Target, an SCP2 domain-containing protein from Actinomycetes: MTPAVLRDLVNADEALVRRGRLVRGTVRIDVGGERWYLTIEQGRIAEAGTEVPGGAQTRLSLSAGQEEWDAFWEAEPRPGHHDLMALLRRRVLTVEGDTHLFMSHLRYIKDVLEKPRSVATRRIPS

Starting minibinder, 84 residues: NKYSIKEIVESVLNFVIYEAPDMSPKDKKEFKKELKKIIEKEGSSPDDSKLRKDIKKLMKKYLPNMSDDDIEAIIDLVVKSIKQ

Backbone model:
């Protein structure tokens, strides 16, 4: 999974883009030691990458370890790994910056971050 | 601060209804009224211990099935939003 793939998955879902139409600014996702910057313009991800966008201030960051994101992005995540709120309650997700933005648009943010599940590879029994 | 008390109250309610989707319109109205009062009285204090205590009491009223440890994580976000 890469930021560019996430951008394309989100932008292809017009209902999701519409749901986020009041969301603007740059959101940082810390995936273990890697930083993903998503610049959002009215719910559409205009830029996505690992480098700090020029001229844009990060409004919000969501940080978790690589193992937590790996479990969250499985096609069928286990209970406790399936929901950003579960990660938050377990204190394995850290939310910093504009917490008002996070709380106001929680459904949009959850739906964006769940998009990698749509292309997740199911475990194949051998 | 960049958000009015009304805006903070609305964002916190939006967050809480995600955990308590059965909340009636009467309960939503009462929740906003109680939270506004807490923020007006306690939100500017440099010591946030009373603010945290009163928000915890309010959250337990509307999220009675949530454990104390789980609800503390929610309170951390709410207090951060109030103090910004």
């Amino acid at each position: 999974m890469t930021p560019a793939v996430l951008r394309d998955l989100v932008n292809a879902d017009e209902a999701l883009v519409r749901r986020g139409r009041l969301v603007r600014g740059t959101v940082r996702i810390d995936v273990g030691g890697e930083r993903w910057y998503l610049t959002i313009e009215q719910g559409r991800i205009a830029e996505a990458g690992t480098e700090v966008p020029g001229g844009a201030q990060t409004r919000l960051s969501l940080s978790a370890g690589q193992e937590e994101w790996d479990a969250f992005w499985e096609a069928e995540p286990r209970p406790g790994h399936h929901d950003l709120m579960a990660l938050l309650r377990r204190r394995v997700l850290t939310v910093e910056g504009d917490t008002h933005l996070f709380m106001s648009h929680l459904r949009y943010i959850k739906d964006v971050l769940e998009k990698p599940r749509s292309v997740a590879t199911r475990r194949i029994p051998s | 601060n960049k958000y009015s008390i009304k805006e903070i109250v609305e964002s916190v309610l939006n967050f809480v209804i995600y955990e308590a989707p059965d909340m009636s319109p009467k309960d939503k109205k009462e929740f906003k009224k109680e939270l506004k009062k807490i923020i007006e009285k306690e939100g500017s204090s440099p010591d946030d211990s009373k603010l945290r205590k009163d928000i915890k009491k309010l959250m337990k009223k509307y999220l009675p099935n949530m454990s104390d440890d789980d609800i503390e994580a929610i309170i951390d976000l709410v207090v951060k939003s109030i103090k910004q």

The site is largely helical. The target offers nonpolar side chains (Met85, Leu88, Phe102, Met103, Leu106) among polar and charged ones (Arg59, Arg89, Asp98, Thr99, His100), and the binder meets them mainly with helices 1 and 4. Every structure and outcome here is computed, and none is measured. Each trial edits the best binder so far, the incumbent, and is compared with it.

## Trial 1

Could Ile8 to Met with Phe15 to Glu boost predicted binding? No, it likely reduces binding sharply.

The variant has no reliable bound pose. Phe15, on helix 1, normally rests against the target's Met85, Met103 and Leu106, where burying a carboxylate would plausibly be costly, though the Ile8 edit may contribute.

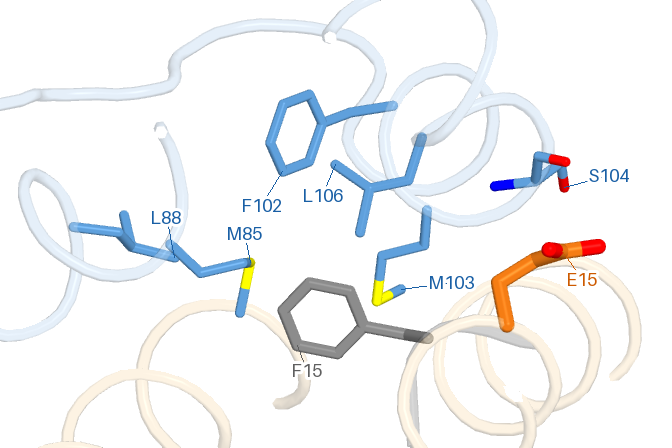
Phe15 to Glu, overlaid on the earlier pose near target Met85, Met103 and Leu106, with the old side chain gray, the new orange and the target blue. These views use one predicted model apiece and draw its polar contacts as dashes; a bond that most other predictions lack is treated as absent in the text.

## Trial 2

Would you expect Asn1 to Arg, Glu7 to Arg, Asp76 to Met and Gln84 to Ala to help engagement? No, they should hinder it greatly.

Arg7 pairs with the target's Asp98 but approaches its positively charged Arg59. Met76 gives up a salt bridge to target Arg91, and Ala84 loses hydrogen bonds to target Gly97 and Thr99. These costs may together outweigh the new pairing.

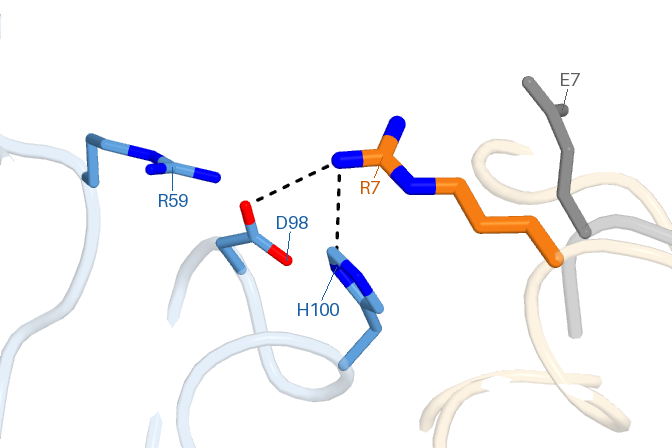
Glu7 to Arg, with the old binder overlaid on the new pose, near target Arg59, Asp98 and His100.

## Trial 3

Is Glu7 to Gln predicted to strengthen or weaken binding? Neither; predicted binding stays about the same.

The hydrogen bond between this helix 1 position and target His100 involves backbone and survives, suggesting that the negative charge is dispensable.

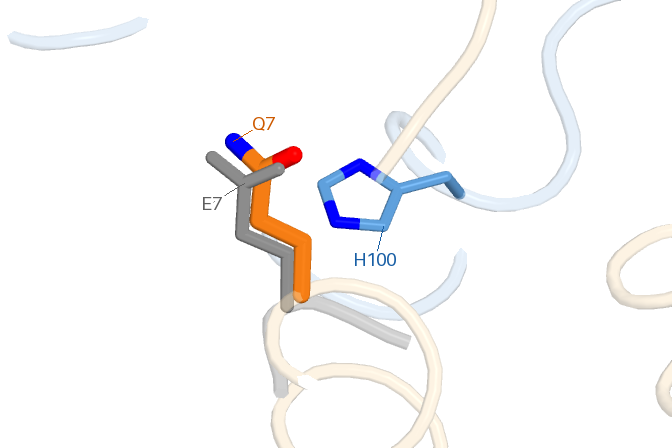
Glu7 to Gln beside target His100.

## Trial 4

Could Asn14 to Asp with Gln84 to Ala raise predicted affinity? No, it is expected to fall steeply.

On helix 1, Asn14 hydrogen-bonds to the target backbone at Met103 and Ser104. Aspartate lacks the amide donor and merely rests against Ser104. Ala84 again loses its hydrogen bonds, so either edit could be responsible.

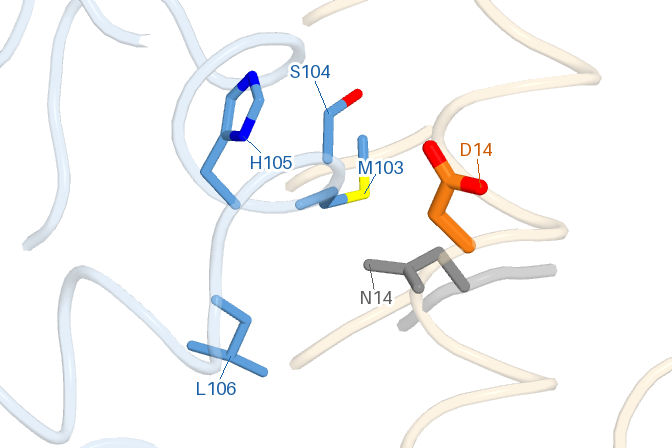
Asn14 to Asp near target Met103, Ser104, His105 and Leu106.

## Trial 5

Should Ser11 to Gly help the binder engage? No, modelled engagement seems unaffected.

Ser11, on helix 1, fits against the target's His100, Met103 and Ser104, which glycine only grazes. The serine side chain apparently adds little.

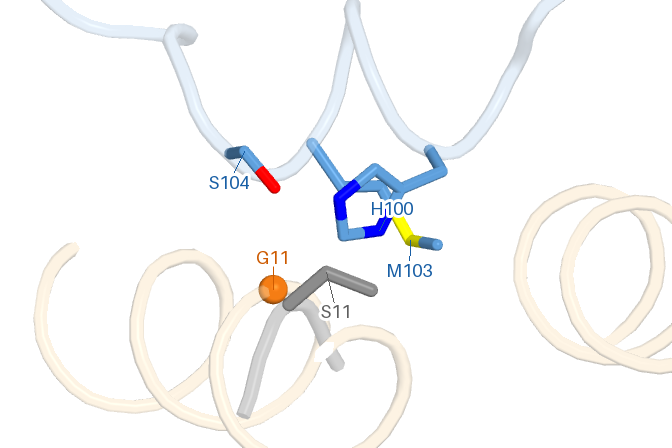
Ser11 to Gly facing target His100, Met103 and Ser104.

## Trial 6

Would Ser11 to Leu with Leu77 to Tyr strengthen or weaken predicted binding? The pair is predicted to weaken it severely.

No dependable pose emerges. Both edits enlarge residues already against the target: Ser11 at its His100, Met103 and Ser104, and Leu77, on helix 4, at its Leu88, Val95 and Phe102. Crowding at either spot is plausible.

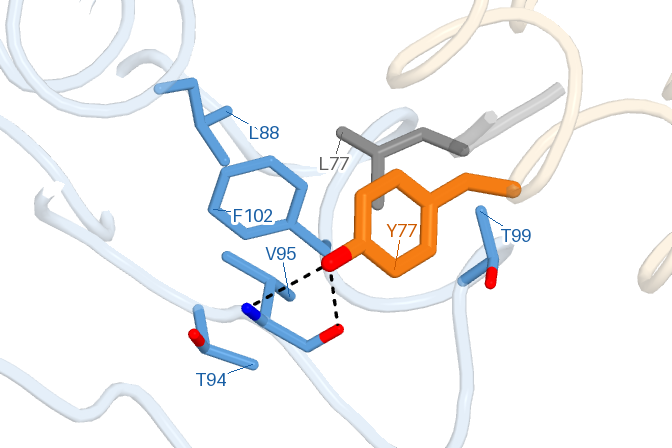
Leu77 to Tyr near target Leu88, Val95 and Phe102.

## Trial 7

Could Glu19 to Met boost predicted binding? Yes, it likely does, and this variant becomes the incumbent.

Glu19, on helix 1, touches the target's Met85 and forms a salt bridge with its Arg89. Methionine keeps only the Met85 contact. A nonpolar neighbor for Met85 seems worth more than the bridge, perhaps because it sheds water more easily.

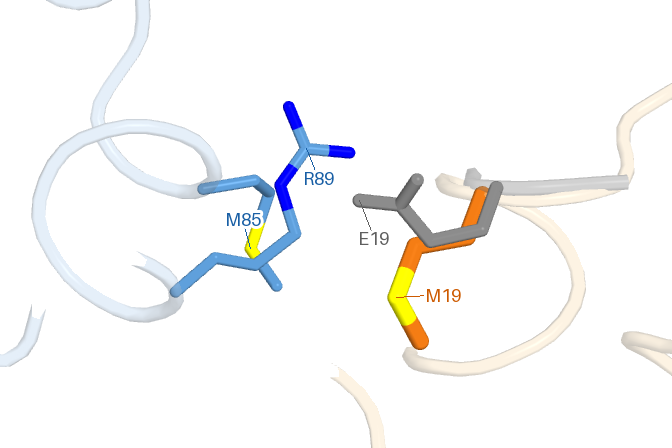
Glu19 to Met beside target Met85 and Arg89.

## Trial 8

Would you expect Ser11 to Ala, Asp69 to Glu, Ala73 to Ile and Val78 to Thr to help engagement? Yes, they should help, and all four are carried forward.

On helix 4, Ala73 scarcely reaches the target, whereas isoleucine presses against its Met85, Leu88 and Arg89. Ala11 adds contact with target Met103, while Glu69 and Thr78 stay marginal. Better nonpolar packing may explain the gain, despite a lost salt bridge from binder Asp76, but no edit is isolated.

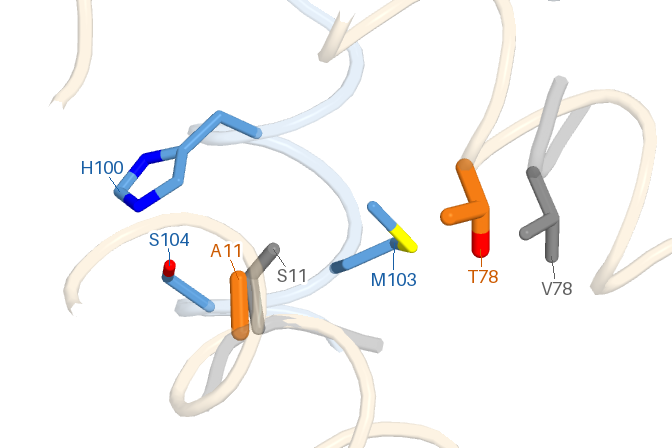
Ser11 to Ala and Val78 to Thr near target His100, Met103 and Ser104.

## Trial 9

Is Tyr3 to Phe predicted to strengthen or weaken binding? It is predicted to weaken it.

This loop residue keeps its ring against the target's Asp98 and His100 but loses hydrogen bonds to Arg59 and Asp98. Binder Lys2 also loses its salt bridge to that aspartate. Since only a hydroxyl is removed, that group probably anchors the loop.

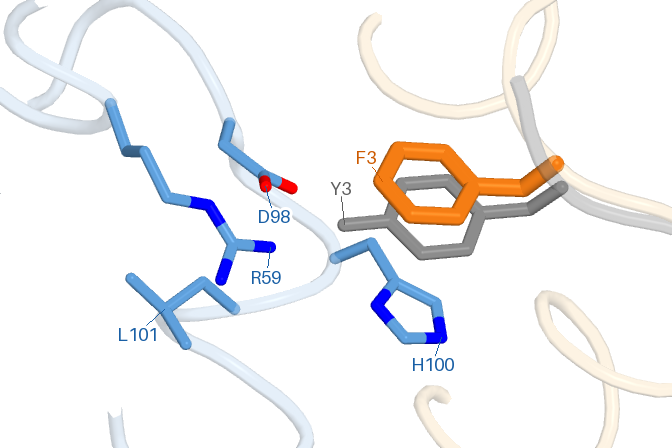
Tyr3 to Phe near target Arg59, Asp98 and His100.

## Trial 10

Could Tyr3 to Leu, Ala11 to Leu, Val12 to Ile and Thr78 to Ser raise predicted affinity? No, a large drop is expected.

Leu3 forfeits the tyrosine's hydrogen bonds, and positions 12 and 78 draw away from target Met103. Leu11 keeps alanine's partners, so its contacts show no clear fault, although both variants containing it fare badly.

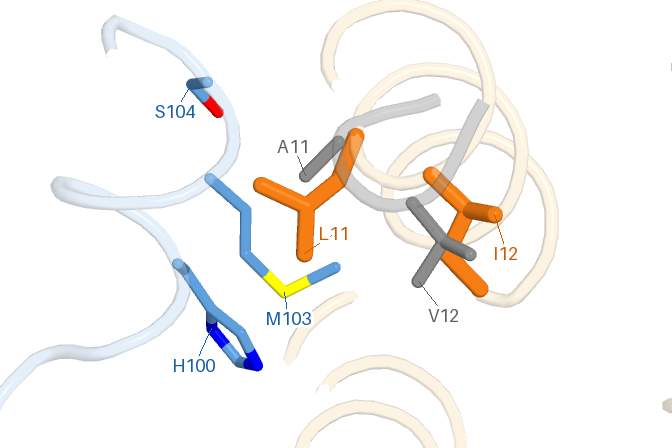
Ala11 to Leu and Val12 to Ile near target His100, Met103 and Ser104.

## Trial 11

Should Lys2 to Glu, Asn14 to His, Asp70 to Glu and Leu77 to Val help engagement? No, they are expected to hinder it badly.

Positions 2 and 70 lose salt bridges to the target's Asp98 and Arg89 respectively, and His14 loses asparagine's hydrogen bonds to the target backbone. Val77 retains leucine's partners, making the polar losses the likelier cause.

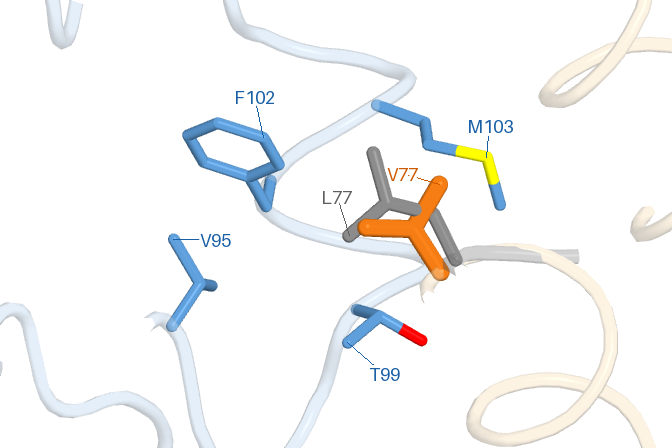
Leu77 to Val near target Thr99, Phe102 and Met103.

## Trial 12

Would Lys2 to Arg, Ile73 to Val, Leu77 to Tyr and Ser81 to Asn strengthen or weaken predicted binding? Neither; the prediction hardly moves.

Tyr77 adds contact with the target's Leu88 and Val95, and Asn81 hydrogen-bonds to its His100. Meanwhile Arg2 disengages and Val73 loses target Met85 and Arg89, so gains and losses may cancel. Tyrosine can evidently fit at 77 in this setting, which casts suspicion on Leu11 in trial 6.

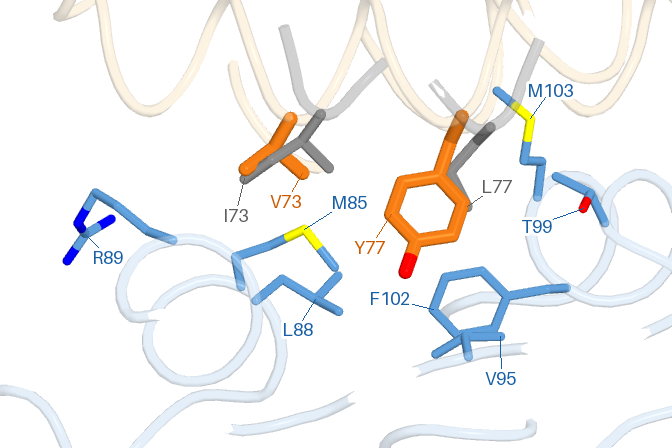
Leu77 to Tyr and Ile73 to Val near target Met85, Leu88, Val95 and Phe102.

## Trial 13

Could Phe15 to Leu with Gln84 to Leu boost predicted binding? Yes, it likely does, and both edits join the incumbent.

Leu15 keeps the target's Met85 and Met103 but releases Phe102 and Leu106, while binder Tyr18 gains contact with target Asp83 and Met85. The terminal Leu84 trades a hydrogen bond to target Gly97 for packing against Asp98. The smaller residue at 15 may let helix 1 settle better, but either edit could supply the gain.

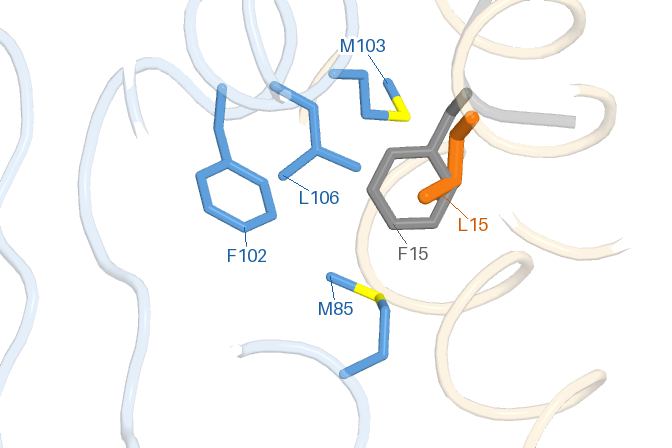
Phe15 to Leu near target Met85, Phe102, Met103 and Leu106.

## Trial 14

Would you expect Tyr3 to Ile, Asn14 to Gln, Lys80 to Glu and Leu84 to Ser to help engagement? No, they should hinder it.

The hydrogen bonds of Tyr3 and Asn14 disappear; glutamine keeps an amide but may be too long to place it. Glu80 and Ser84 both bond to the backbone of target Gly97, apparently without making up the loss.

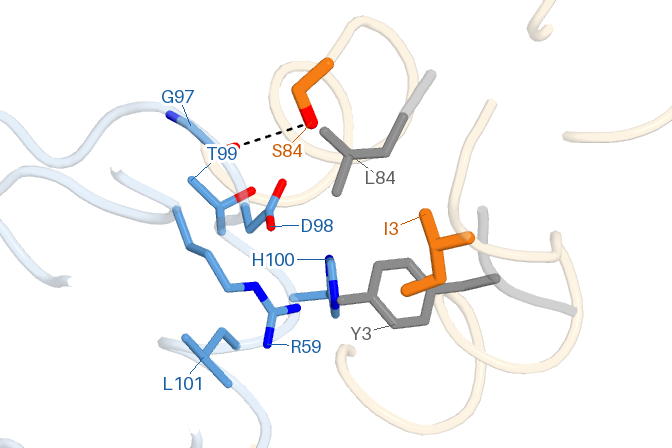
Tyr3 to Ile and Leu84 to Ser near target Arg59, Gly97, Asp98 and His100.

## Trial 15

Is Glu69 to Leu predicted to strengthen or weaken binding? Neither; predicted binding holds steady.

Both side chains lean from helix 4 against target Arg89. Glutamate makes no salt bridge there, which may be why its charge is not missed.

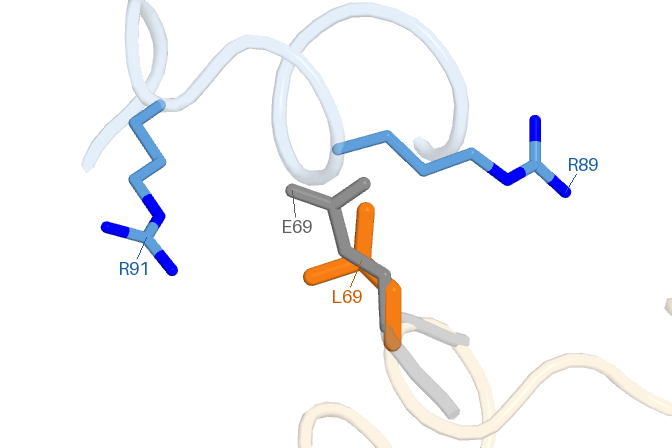
Glu69 to Leu near target Arg89 and Arg91.

## Trial 16

Could Glu7 to Leu raise predicted affinity? No, it likely stays level.

Leucine preserves both the backbone hydrogen bond and the packing with target His100, again suggesting that no acid is needed here.

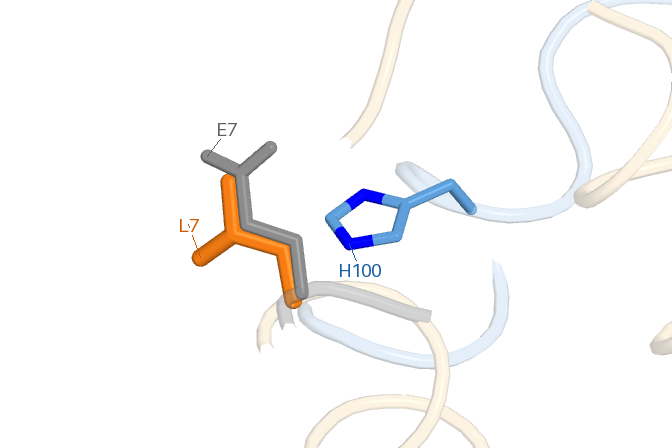
Glu7 to Leu beside target His100.

## Trial 17

Should Glu69 to Asp help the binder engage? No, modelled engagement seems unchanged.

The shorter aspartate only brushes target Arg89, so glutamate's packing there probably contributes little.

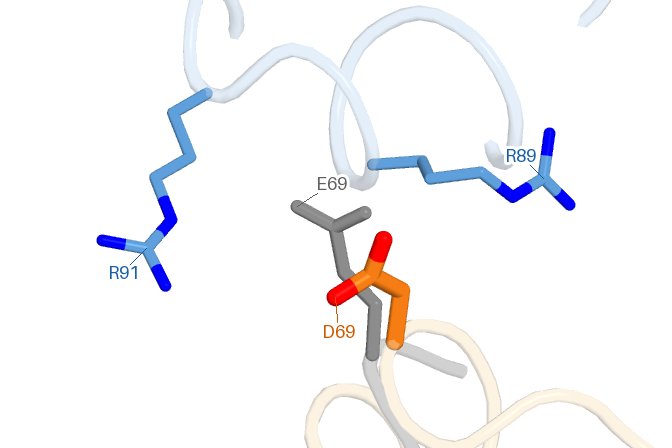
Glu69 to Asp near target Arg89 and Arg91.

## Trial 18

Would Ala11 to Gly, Val12 to Thr, Leu15 to Tyr and Lys28 to Gln strengthen or weaken predicted binding? Neither; it comes out about the same.

Tyr15 reaches the target's Phe102 and Leu106, perhaps offsetting the looser fit of Gly11 and Thr12 around its Met103. Position 28, on helix 2, makes no lasting contact either way.

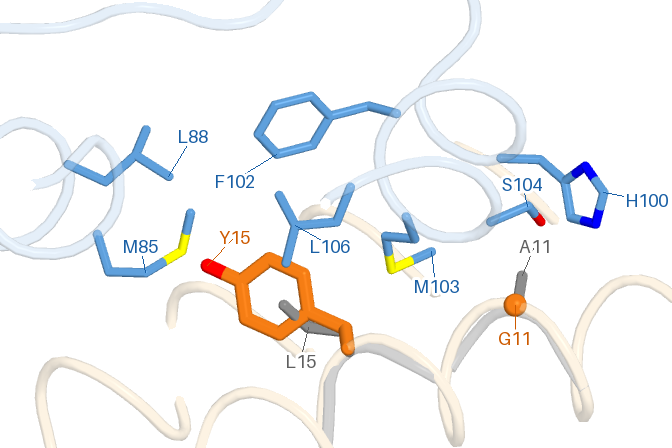
Leu15 to Tyr and Ala11 to Gly near target Met85, His100, Phe102, Met103 and Leu106.

## The resulting design

The best design overall is the incumbent from trial 13: NKYSIKEIVEAVLNLVIYMAPDMSPKDKKEFKKELKKIIEKEGSSPDDSKLRKDIKKLMKKYLPNMSDEDIEIIIDLTVKSIKL

It carries Ser11 to Ala, Phe15 to Leu, Glu19 to Met, Asp69 to Glu, Ala73 to Ile, Val78 to Thr and Gln84 to Leu. It is predicted to bind far better than the start, with a confidently modelled interface.

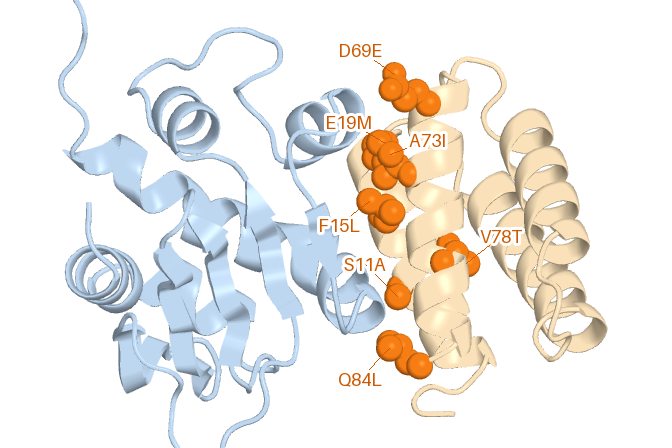
The final complex, with the target pale blue, the binder pale orange and side chains that differ from the start as orange spheres.

For this target, the predictions favor a nonpolar binder face, with Leu15, Met19, Ile73 and Leu77 covering the target's Met85, Leu88, Phe102 and Met103, and binder Tyr18 extending the cover to target Leu106. They favor a small residue at binder position 11. Of the retained edits, only Met19 is tested alone.

Around that face, they favor keeping precise polar contacts: Tyr3 with the target's Arg59 and Asp98 and, on evidence from combined edits, Asn14 with its backbone and perhaps Asp70 with its Arg89. Binder position 7 accepts glutamine or leucine, and 69 accepts leucine or aspartate. The predictions argue against removing the Tyr3 hydroxyl and, less directly, against replacing Asn14 or placing glutamate at 15, leucine at 11 or alanine at 84.